# Designing a minibinder against a Sphingomonas EthD family reductase

A phenylalanine on a strand near the C-terminus marks this site on the target, an EthD family reductase from Sphingomonas. Its ring lies near a methionine and several leucines, with short polar side chains on the adjoining helices.

Target sequence: MAILSLHYRMPEDGTFDFDYYTSEHLRLVQRIWGPLLTQVQVLKGVAAPGSQANPDFALITLLHFASDADLTSALAHPEAGSLQQDIANFSPVLPAMQFNSELAG

The starting design was a minibinder of 63 residues: MKRYFNGAFYRETFQIMLALFRRSFRRALRRGDREEAERIRRHYRKAFKQFFKNFRREARRAQ

Modelled complex:
Amino acid sequence: MAILSLHYRMPEDGTFDFDYYTSEHLRLVQRIWGPLLTQVQVLKGVAAPGSQANPDFALITLLHFASDADLTSALAHPEAGSLQQDIANFSPVLPAMQFNSELAG
Amino acid sequence: MKRYFNGAFYRETFQIMLALFRRSFRRALRRGDREEAERIRRHYRKAFKQFFKNFRREARRAQ
């Protein structure tokens, strides 16, 4: 099992388009990478209890693949660039991307 | 609004693909599974070729 994570920092002015992400961006992700994905988890940042400060991250997405090979195929997909280009429609900040393995669970 | 070519994104992607190759290829070699190791090498060669094709295409489109 291989997990790709994308971490979108909350923009200083708070401008992250959650609705676009959940409707349009995820549809694009499923269209391009869906055959390779086993699970998609999208985590919306929330303020700590009692705090009015924005969270450090607006959104964290966990993309699960059955194998390293499937993740590699996704990263090399001919249309993967469309996913990167679509980011400007919902985030002024590019995400940090990380490869992970599941430690517990 | 704006379309950007982000070299850092492609560099990050390349490093992840390289790490995945090293992990899976070394694991196959440790198991003594030569057929699997060769299959992995062929898969990654194809994947890297496609990745660089994507990179060059996107770099040109950003000109």

The binder's first helix ran past that phenylalanine, the target's Phe99, and its neighbors Met97 and Leu75. The second helix followed the target from Ala69 to Pro78, and the N-terminal loop reached the target's Gln85 and Leu94.

All structures and effects described here were model predictions, with no experimental test behind them. Each mutant carried one replacement in the binder and was compared with the parent, the best design up to that point.

## Where the two helices faced the target

Y10W enlarged a tyrosine in the first helix that only grazed the target's Gly81. The calculation favored this mutant, and it became the parent. Trp10 had no persistent contact with the target, although the binder's Phe9 now reached the target's Leu94. The larger ring may have adjusted how its neighbor sat, but direct contacts did not explain the gain.

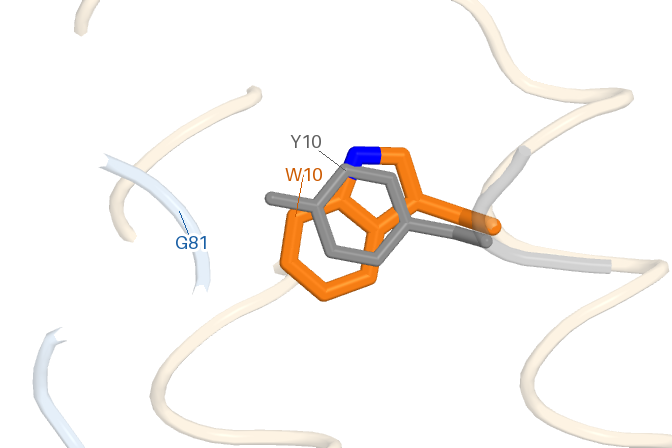
Y10W beside the target's Gly81, with the old side chain gray, the new one orange and target residues blue. In every panel, a dashed line is a polar contact in that particular model; the discussion ignores those that don't recur across predictions.

In the second helix, Y44F removed the hydroxyl from a tyrosine that rested against the target's Thr72 and hydrogen-bonded to it. Predicted affinity held level, and the parent was kept. Phe44 still touched Thr72 without the bond, while the binder's His43 gained a hydrogen bond to the target's Ser73. The tyrosine's bond was apparently either worth little or easily offset.

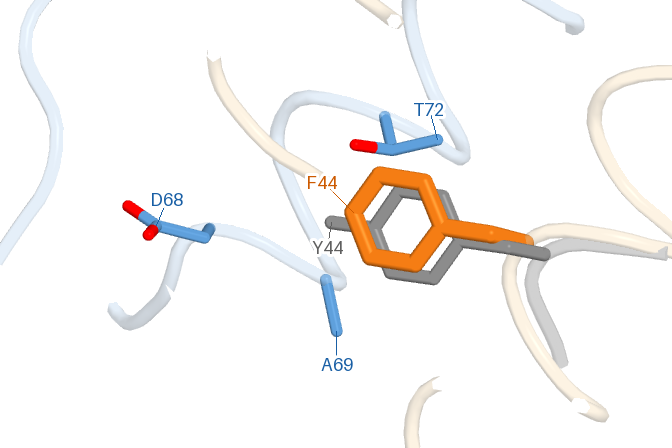
Y44F with the target's Asp68, Ala69 and Thr72.

I16L moved the branch point of a first-helix side chain that lay against the target's Leu75, Met97, Gln98 and Phe99. The mutant was expected to bind about as well as the parent, so Ile16 stayed. Leu16 touched only Leu75 and Phe99, and the binder's Glu12 lost its contacts with Met97. An aliphatic group of the same size seemed sufficient despite the different fit.

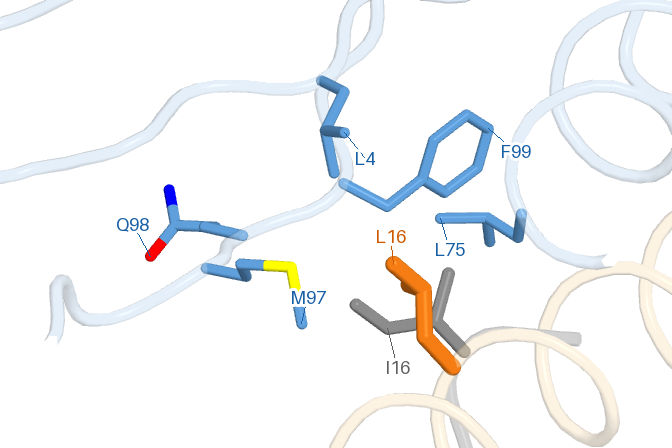
Y44F's neighbor in the series, I16L, with the target's Leu4, Leu75, Met97, Gln98 and Phe99.

Y44H put a smaller, polar ring in place of the tyrosine that touched and hydrogen-bonded to the target's Thr72. Predicted affinity rose, and His44 was carried forward. It kept both interactions, and the binder's Leu20 and His43 now also touched Thr72. His43 bonded to the target's Ser73, but it had done so with Phe44 to no benefit. The likelier explanation was that a compact ring let the surrounding residues settle closer to the threonine.

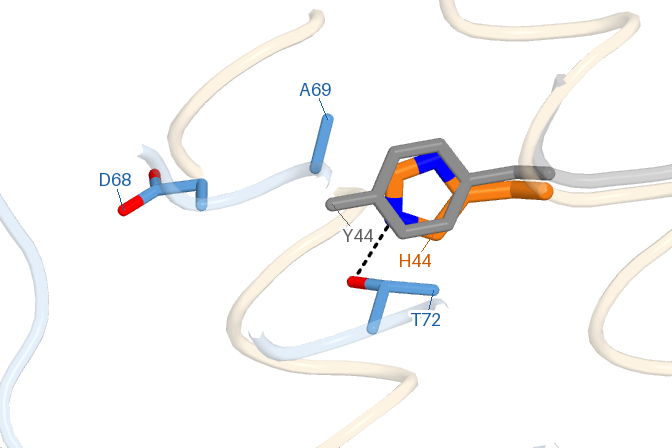
Y44H with the target's Asp68, Ala69 and Thr72.

## The N-terminal loop and the first helix

Y4F took the hydroxyl off a loop tyrosine that lay against the target's Ala88 and Leu94 and bonded through its own backbone to Gln85. The calculation had no preference, and Tyr4 remained. Phe4 preserved these contacts and added a backbone hydrogen bond to the target's Gln84. The ring and main chain, common to both residues, probably did most of the work.

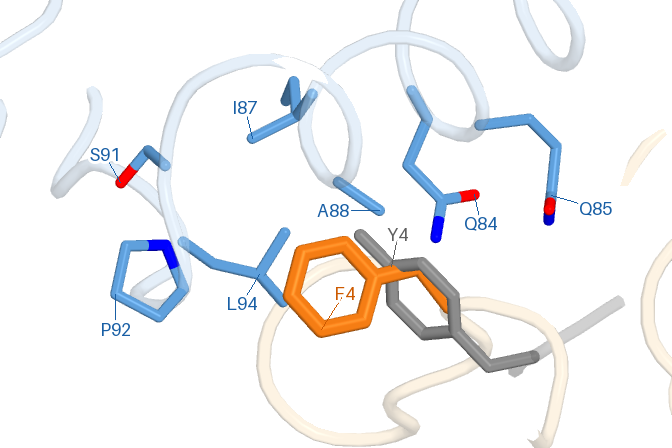
Y4F among target residues including Gln84, Gln85, Ala88 and Leu94.

L20A cut back a first-helix leucine that touched the target's Asp68, Leu71, Thr72 and Phe99. This mutant was expected to be a stronger binder and took over as parent. Ala20 retained Asp68 and Phe99, and the binder's Ser24 came up against Asp68. Elsewhere, His43 lost its packing against Thr72, His44 its hydrogen bond to it, and Asn54 its packing against the target's Pro78. The leucine may have crowded the helix, or sat poorly beside the charged aspartate, so that removing its bulk outweighed these losses.

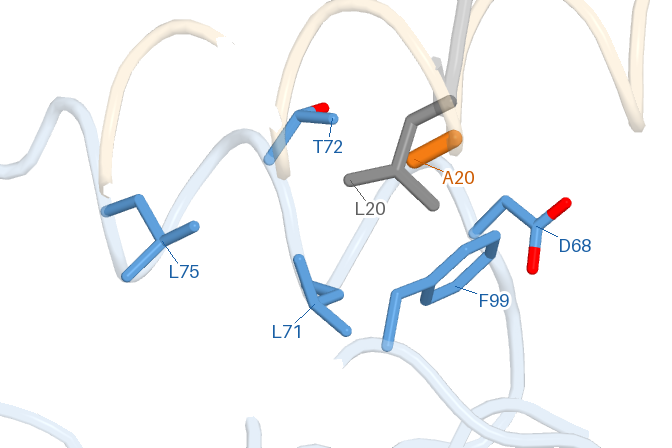
L20A with the target's Asp68, Leu71, Thr72, Leu75 and Phe99.

Back in the loop, R3H exchanged an arginine that leaned on the target's Gln85 for histidine. Predicted affinity was essentially unchanged, and the replacement was dropped. His3 kept the contact and added a hydrogen bond to Gln85. A bond at such an edge must compete with water, which may be why it earned nothing.

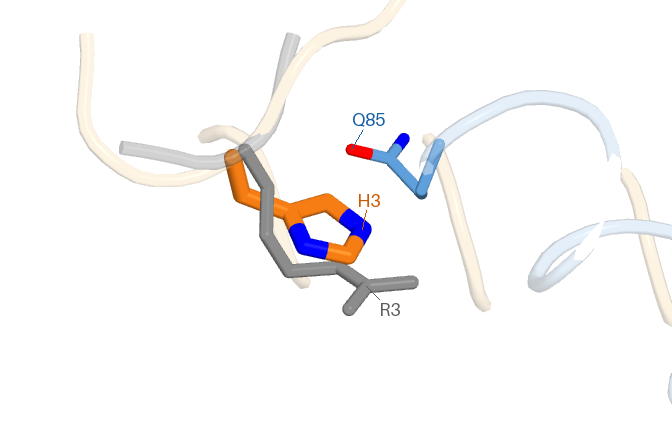
R3H beside the target's Gln85.

N6Y placed an aromatic ring where a loop asparagine touched the target's Leu94. The calculation rated mutant and parent alike, so Asn6 was retained. Tyr6 also lay against Leu94, but the binder's Tyr4 lost its contact there, suggesting that one ring had merely taken over from another. Hydrogen bonds from Trp10 to the target's Gln84 and from His44 to Thr72 appeared without a net gain.

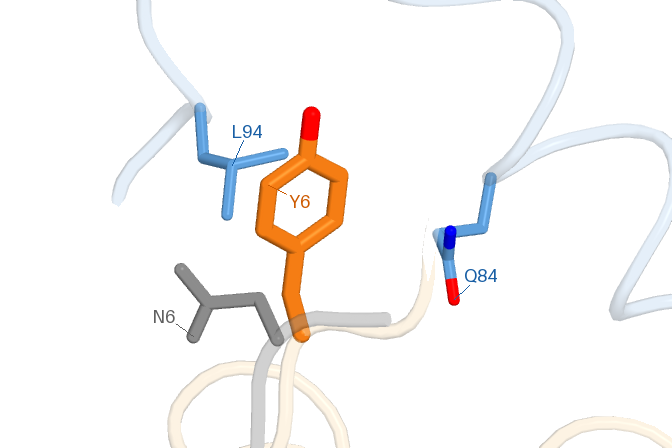
N6Y with the target's Gln84 and Leu94.

I16E introduced a carboxylate at the isoleucine, which in this parent touched the target's Leu4, Leu75, Met97, Gln98 and Phe99. Predicted affinity fell sharply, and the mutant was discarded. Glu16 reached only Phe99, while the binder's Glu12 lost its packing against Met97, and Ala19 and Arg23 lost theirs against Phe99. New contacts from Trp10 and His44 did not compensate. A charge is costly to strip of water, and this largely nonpolar patch probably offered it nothing in return.

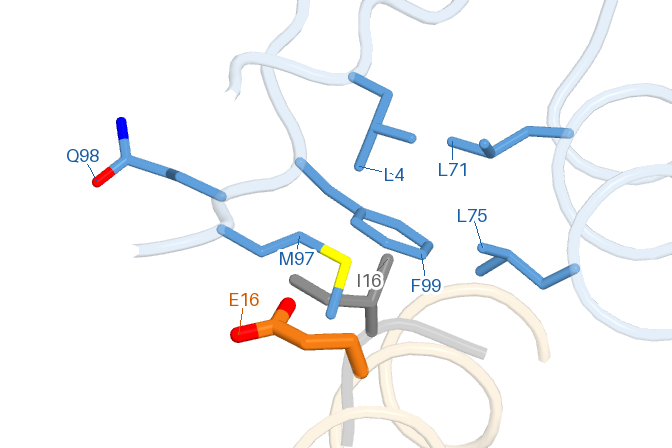
I16E with the target's Leu4, Leu71, Leu75, Met97, Gln98 and Phe99.

## Around the target's loops and strand

N54H replaced a second-helix asparagine that hydrogen-bonded to the backbone of the target's Ala76 and His77. The mutant was disfavored by the calculation, and Asn54 stayed. His54 lay against the target's Pro78 and made neither bond. The binder's Gln50 also lost Pro78, and Glu58 lost the target's Gly81. Main-chain partners have little freedom to adjust, and the small amide probably met them at a distance and angle that the ring could not reproduce.

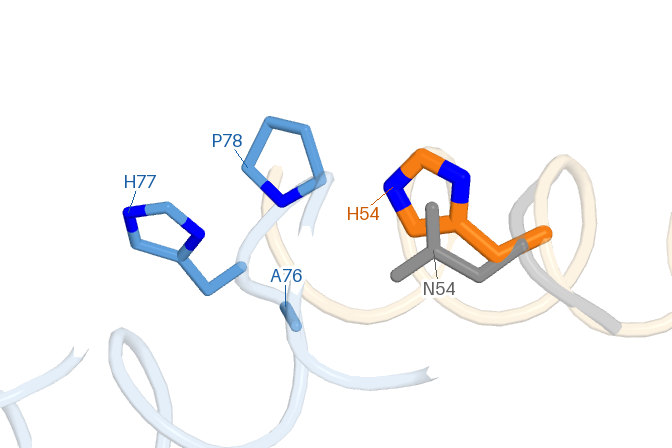
N54H with the target's Ala76, His77 and Pro78.

E12K reversed the charge of a first-helix glutamate that touched the target's Ala96 and Met97 and bonded to the Met97 backbone. Predicted affinity neither rose nor fell appreciably, leaving the parent in place. Lys12 kept only the packing against Met97. The methylene groups that both side chains carry may have mattered more than the charged tip.

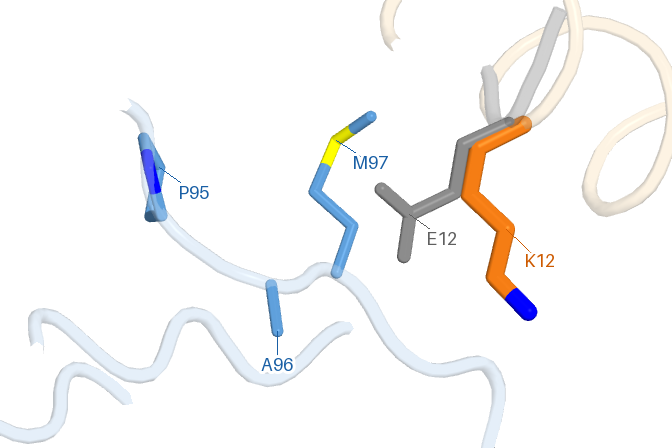
E12K with the target's Pro95, Ala96 and Met97.

M1S shortened the binder's first residue, which just brushed the target's Ala88 and Asn89. The calculation was indifferent, and the methionine was kept. Ser1 made no lasting contact with the target, consistent with a chain end that had contributed little.

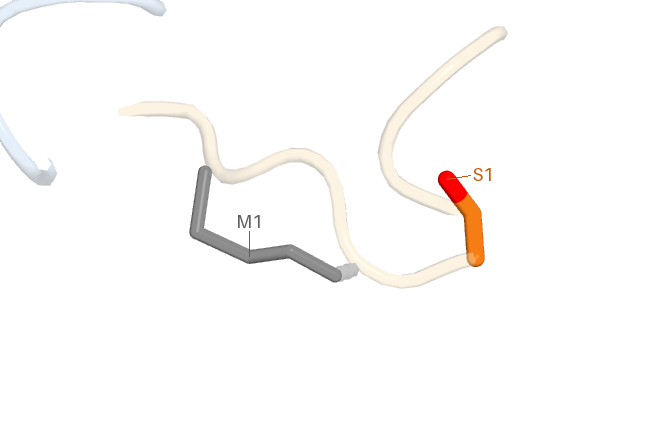
M1S, with the old binder laid onto the new pose and no target residue close enough to be drawn.

R57M removed the charge from a second-helix arginine that hydrogen-bonded to the backbone of the target's Pro78. The mutant was expected to be neither a stronger nor a weaker binder and was set aside. Met57 had no regular partner on the target. This backbone bond seemed more dispensable than those of Asn54, perhaps because holding a long, flexible arginine still costs much of what its bond provides.

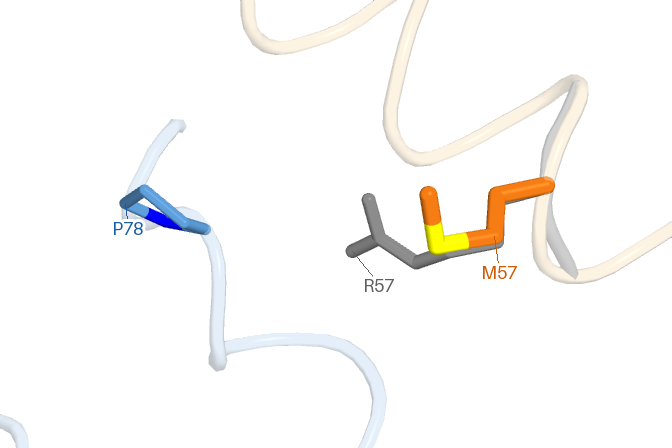
R57M beside the target's Pro78.

A19R put a long, charged side chain at a first-helix alanine that touched the target's Phe99. Predicted affinity stayed about the same, and Ala19 was retained. Arg19 kept that contact, and the binder's His44 regained its hydrogen bond to the target's Thr72. Position 19 probably had room for a longer side chain to extend toward solvent.

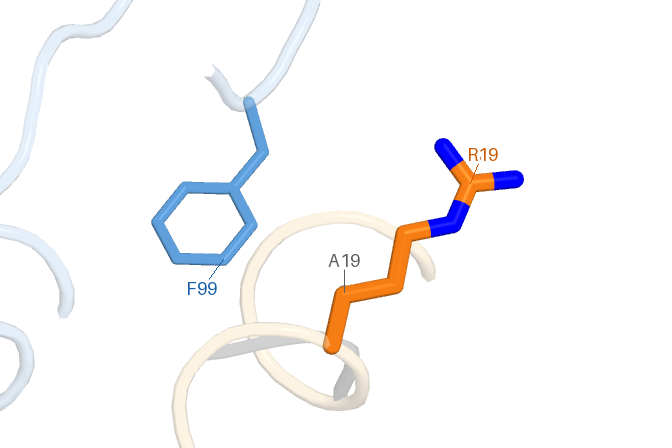
A19R beside the target's Phe99.

R23K altered a first-helix arginine that formed a salt bridge with the target's Asp68, lay against Phe99, and bonded to the backbone of the target's Met1 and Asn100. The calculation did not separate mutant from parent, so Arg23 remained. Lys23 preserved the salt bridge and the Phe99 contact but lost the backbone bonds, and the binder's Ala20 no longer touched Asp68. A positive charge on a long aliphatic stem appeared to be enough.

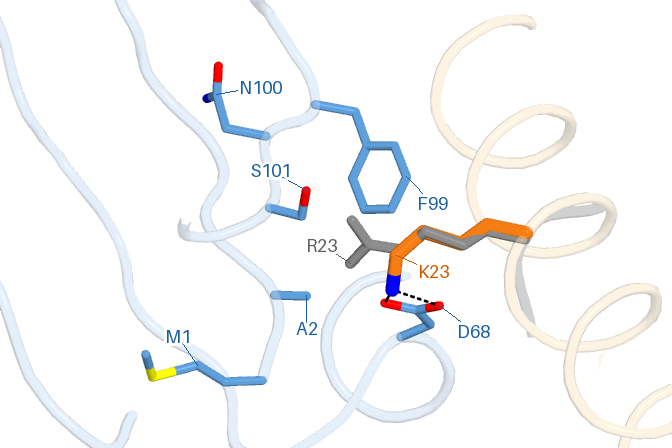
R23K among target residues including Met1, Asp68, Phe99 and Asn100.

## The helix faces and the Gln84–Gln85 edge

A47I added bulk to a second-helix alanine that came only lightly against the target's Thr72 and Ala76. There was no clear change in predicted affinity, and the parent stood. Ile47 met the target's Thr72 and Ser73, while His44 touched Ala69 and bonded to Thr72. However, the binder's His43 lost its hold on Ala69, and Ala20 lost Asp68. The added bulk seemed to redistribute contacts without improving the fit.

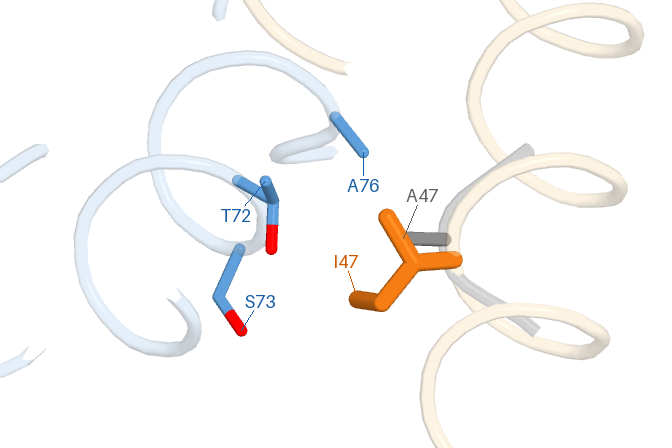
A47I with the target's Thr72, Ser73 and Ala76.

I16F set an aromatic ring in place of the isoleucine lying among the target's Leu4, Leu75, Met97, Gln98 and Phe99. This mutant was expected to be a much weaker binder and was not kept. Phe16 touched Phe99 alone. The binder's Glu12 lost Met97 and Phe9 lost the target's Pro95, although Asn54 gained packing against Pro78. The rigid ring was probably too large for the space. Together with the leucine and glutamate mutants, this suggested that the position needed both nonpolar character and a suitable size.

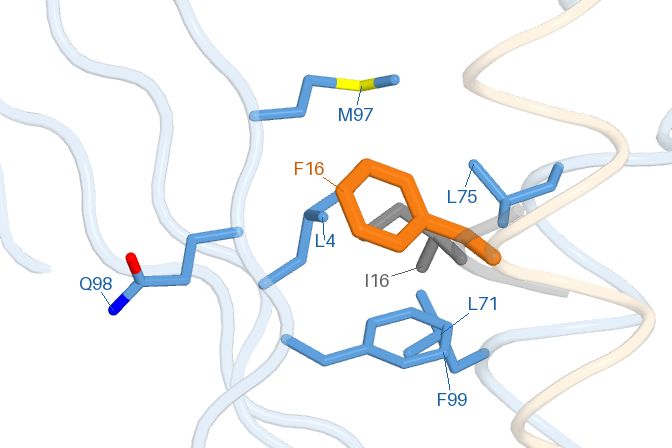
I16F with the target's Leu4, Leu71, Leu75, Met97, Gln98 and Phe99.

F9L traded a first-helix ring that touched the target's Gln84, Leu94, Pro95 and Met97 for an aliphatic side chain. The calculation scored it on a par with the parent, and Phe9 stayed. Leu9 retained Gln84 and Met97. The binder's Trp10 now lay against Gln84 and hydrogen-bonded to it, while Glu58 lost the target's Gly81. The neighboring tryptophan may have made up for the smaller side chain.

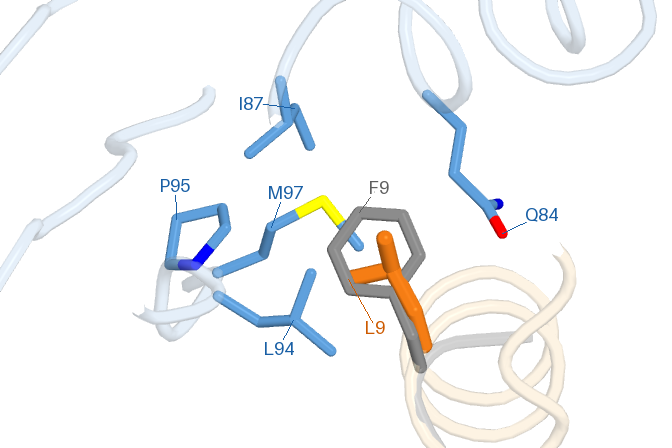
F9L with the target's Gln84, Ile87, Leu94, Pro95 and Met97.

R3N substituted a short amide for the loop arginine resting on the target's Gln85. Predicted affinity hardly moved, and the replacement was not adopted. Asn3 made no consistent contact with the target. Since histidine had added a bond here and asparagine had lost the contact, both without effect, this side chain probably counted for little.

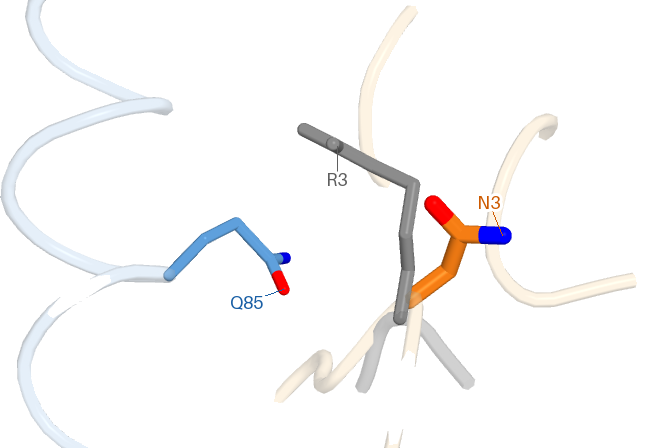
R3N beside the target's Gln85.

## The interface as a whole

The best design overall combined Y10W, Y44H and L20A. It was expected to be a much stronger binder than the starting design, and its interface was predicted with confidence.

Final sequence: MKRYFNGAFWRETFQIMLAAFRRSFRRALRRGDREEAERIRRHHRKAFKQFFKNFRREARRAQ

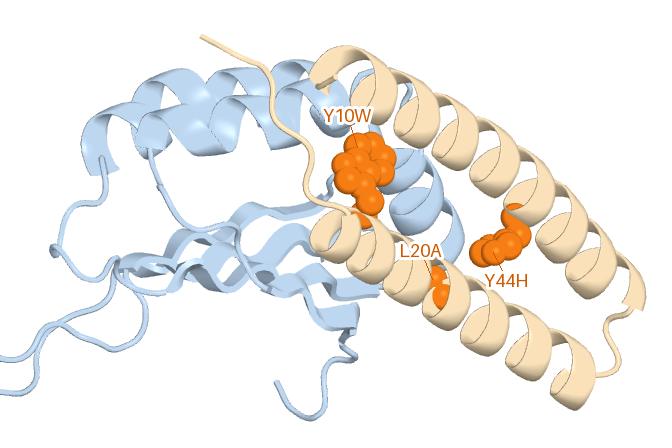
The final complex, with the target pale blue, the binder pale orange and the side chains that differ from the start as orange spheres.

The predictions favored a medium-sized aliphatic side chain at binder position 16, against the patch formed by the target's Leu4, Leu75, Met97 and Phe99. Isoleucine and leucine both served, whereas glutamate and phenylalanine were the replacements most clearly to be avoided. The other sensitive position was 54, where asparagine, bonded to the backbone of the target's Ala76 and His77, was preferred to histidine.

Near the target's Asp68 and Thr72, the calculation favored compact residues: alanine over leucine at binder position 20, and histidine over tyrosine or phenylalanine at 44. Extra bulk at 47 brought no advantage. Tryptophan was preferred to tyrosine at 10, for reasons the contacts left unclear.

Either arginine or lysine at binder position 23 paired with the target's Asp68, either tyrosine or phenylalanine suited position 4 beside Leu94, and either phenylalanine or leucine suited position 9 beside Met97. Positions 1, 3, 6, 12, 19 and 57 tolerated the replacements tried. Overall, the predictions favored a well-fitted nonpolar center, small side chains beside it and an amide against the target's backbone, while additional hydrogen bonds at the edges brought little on their own.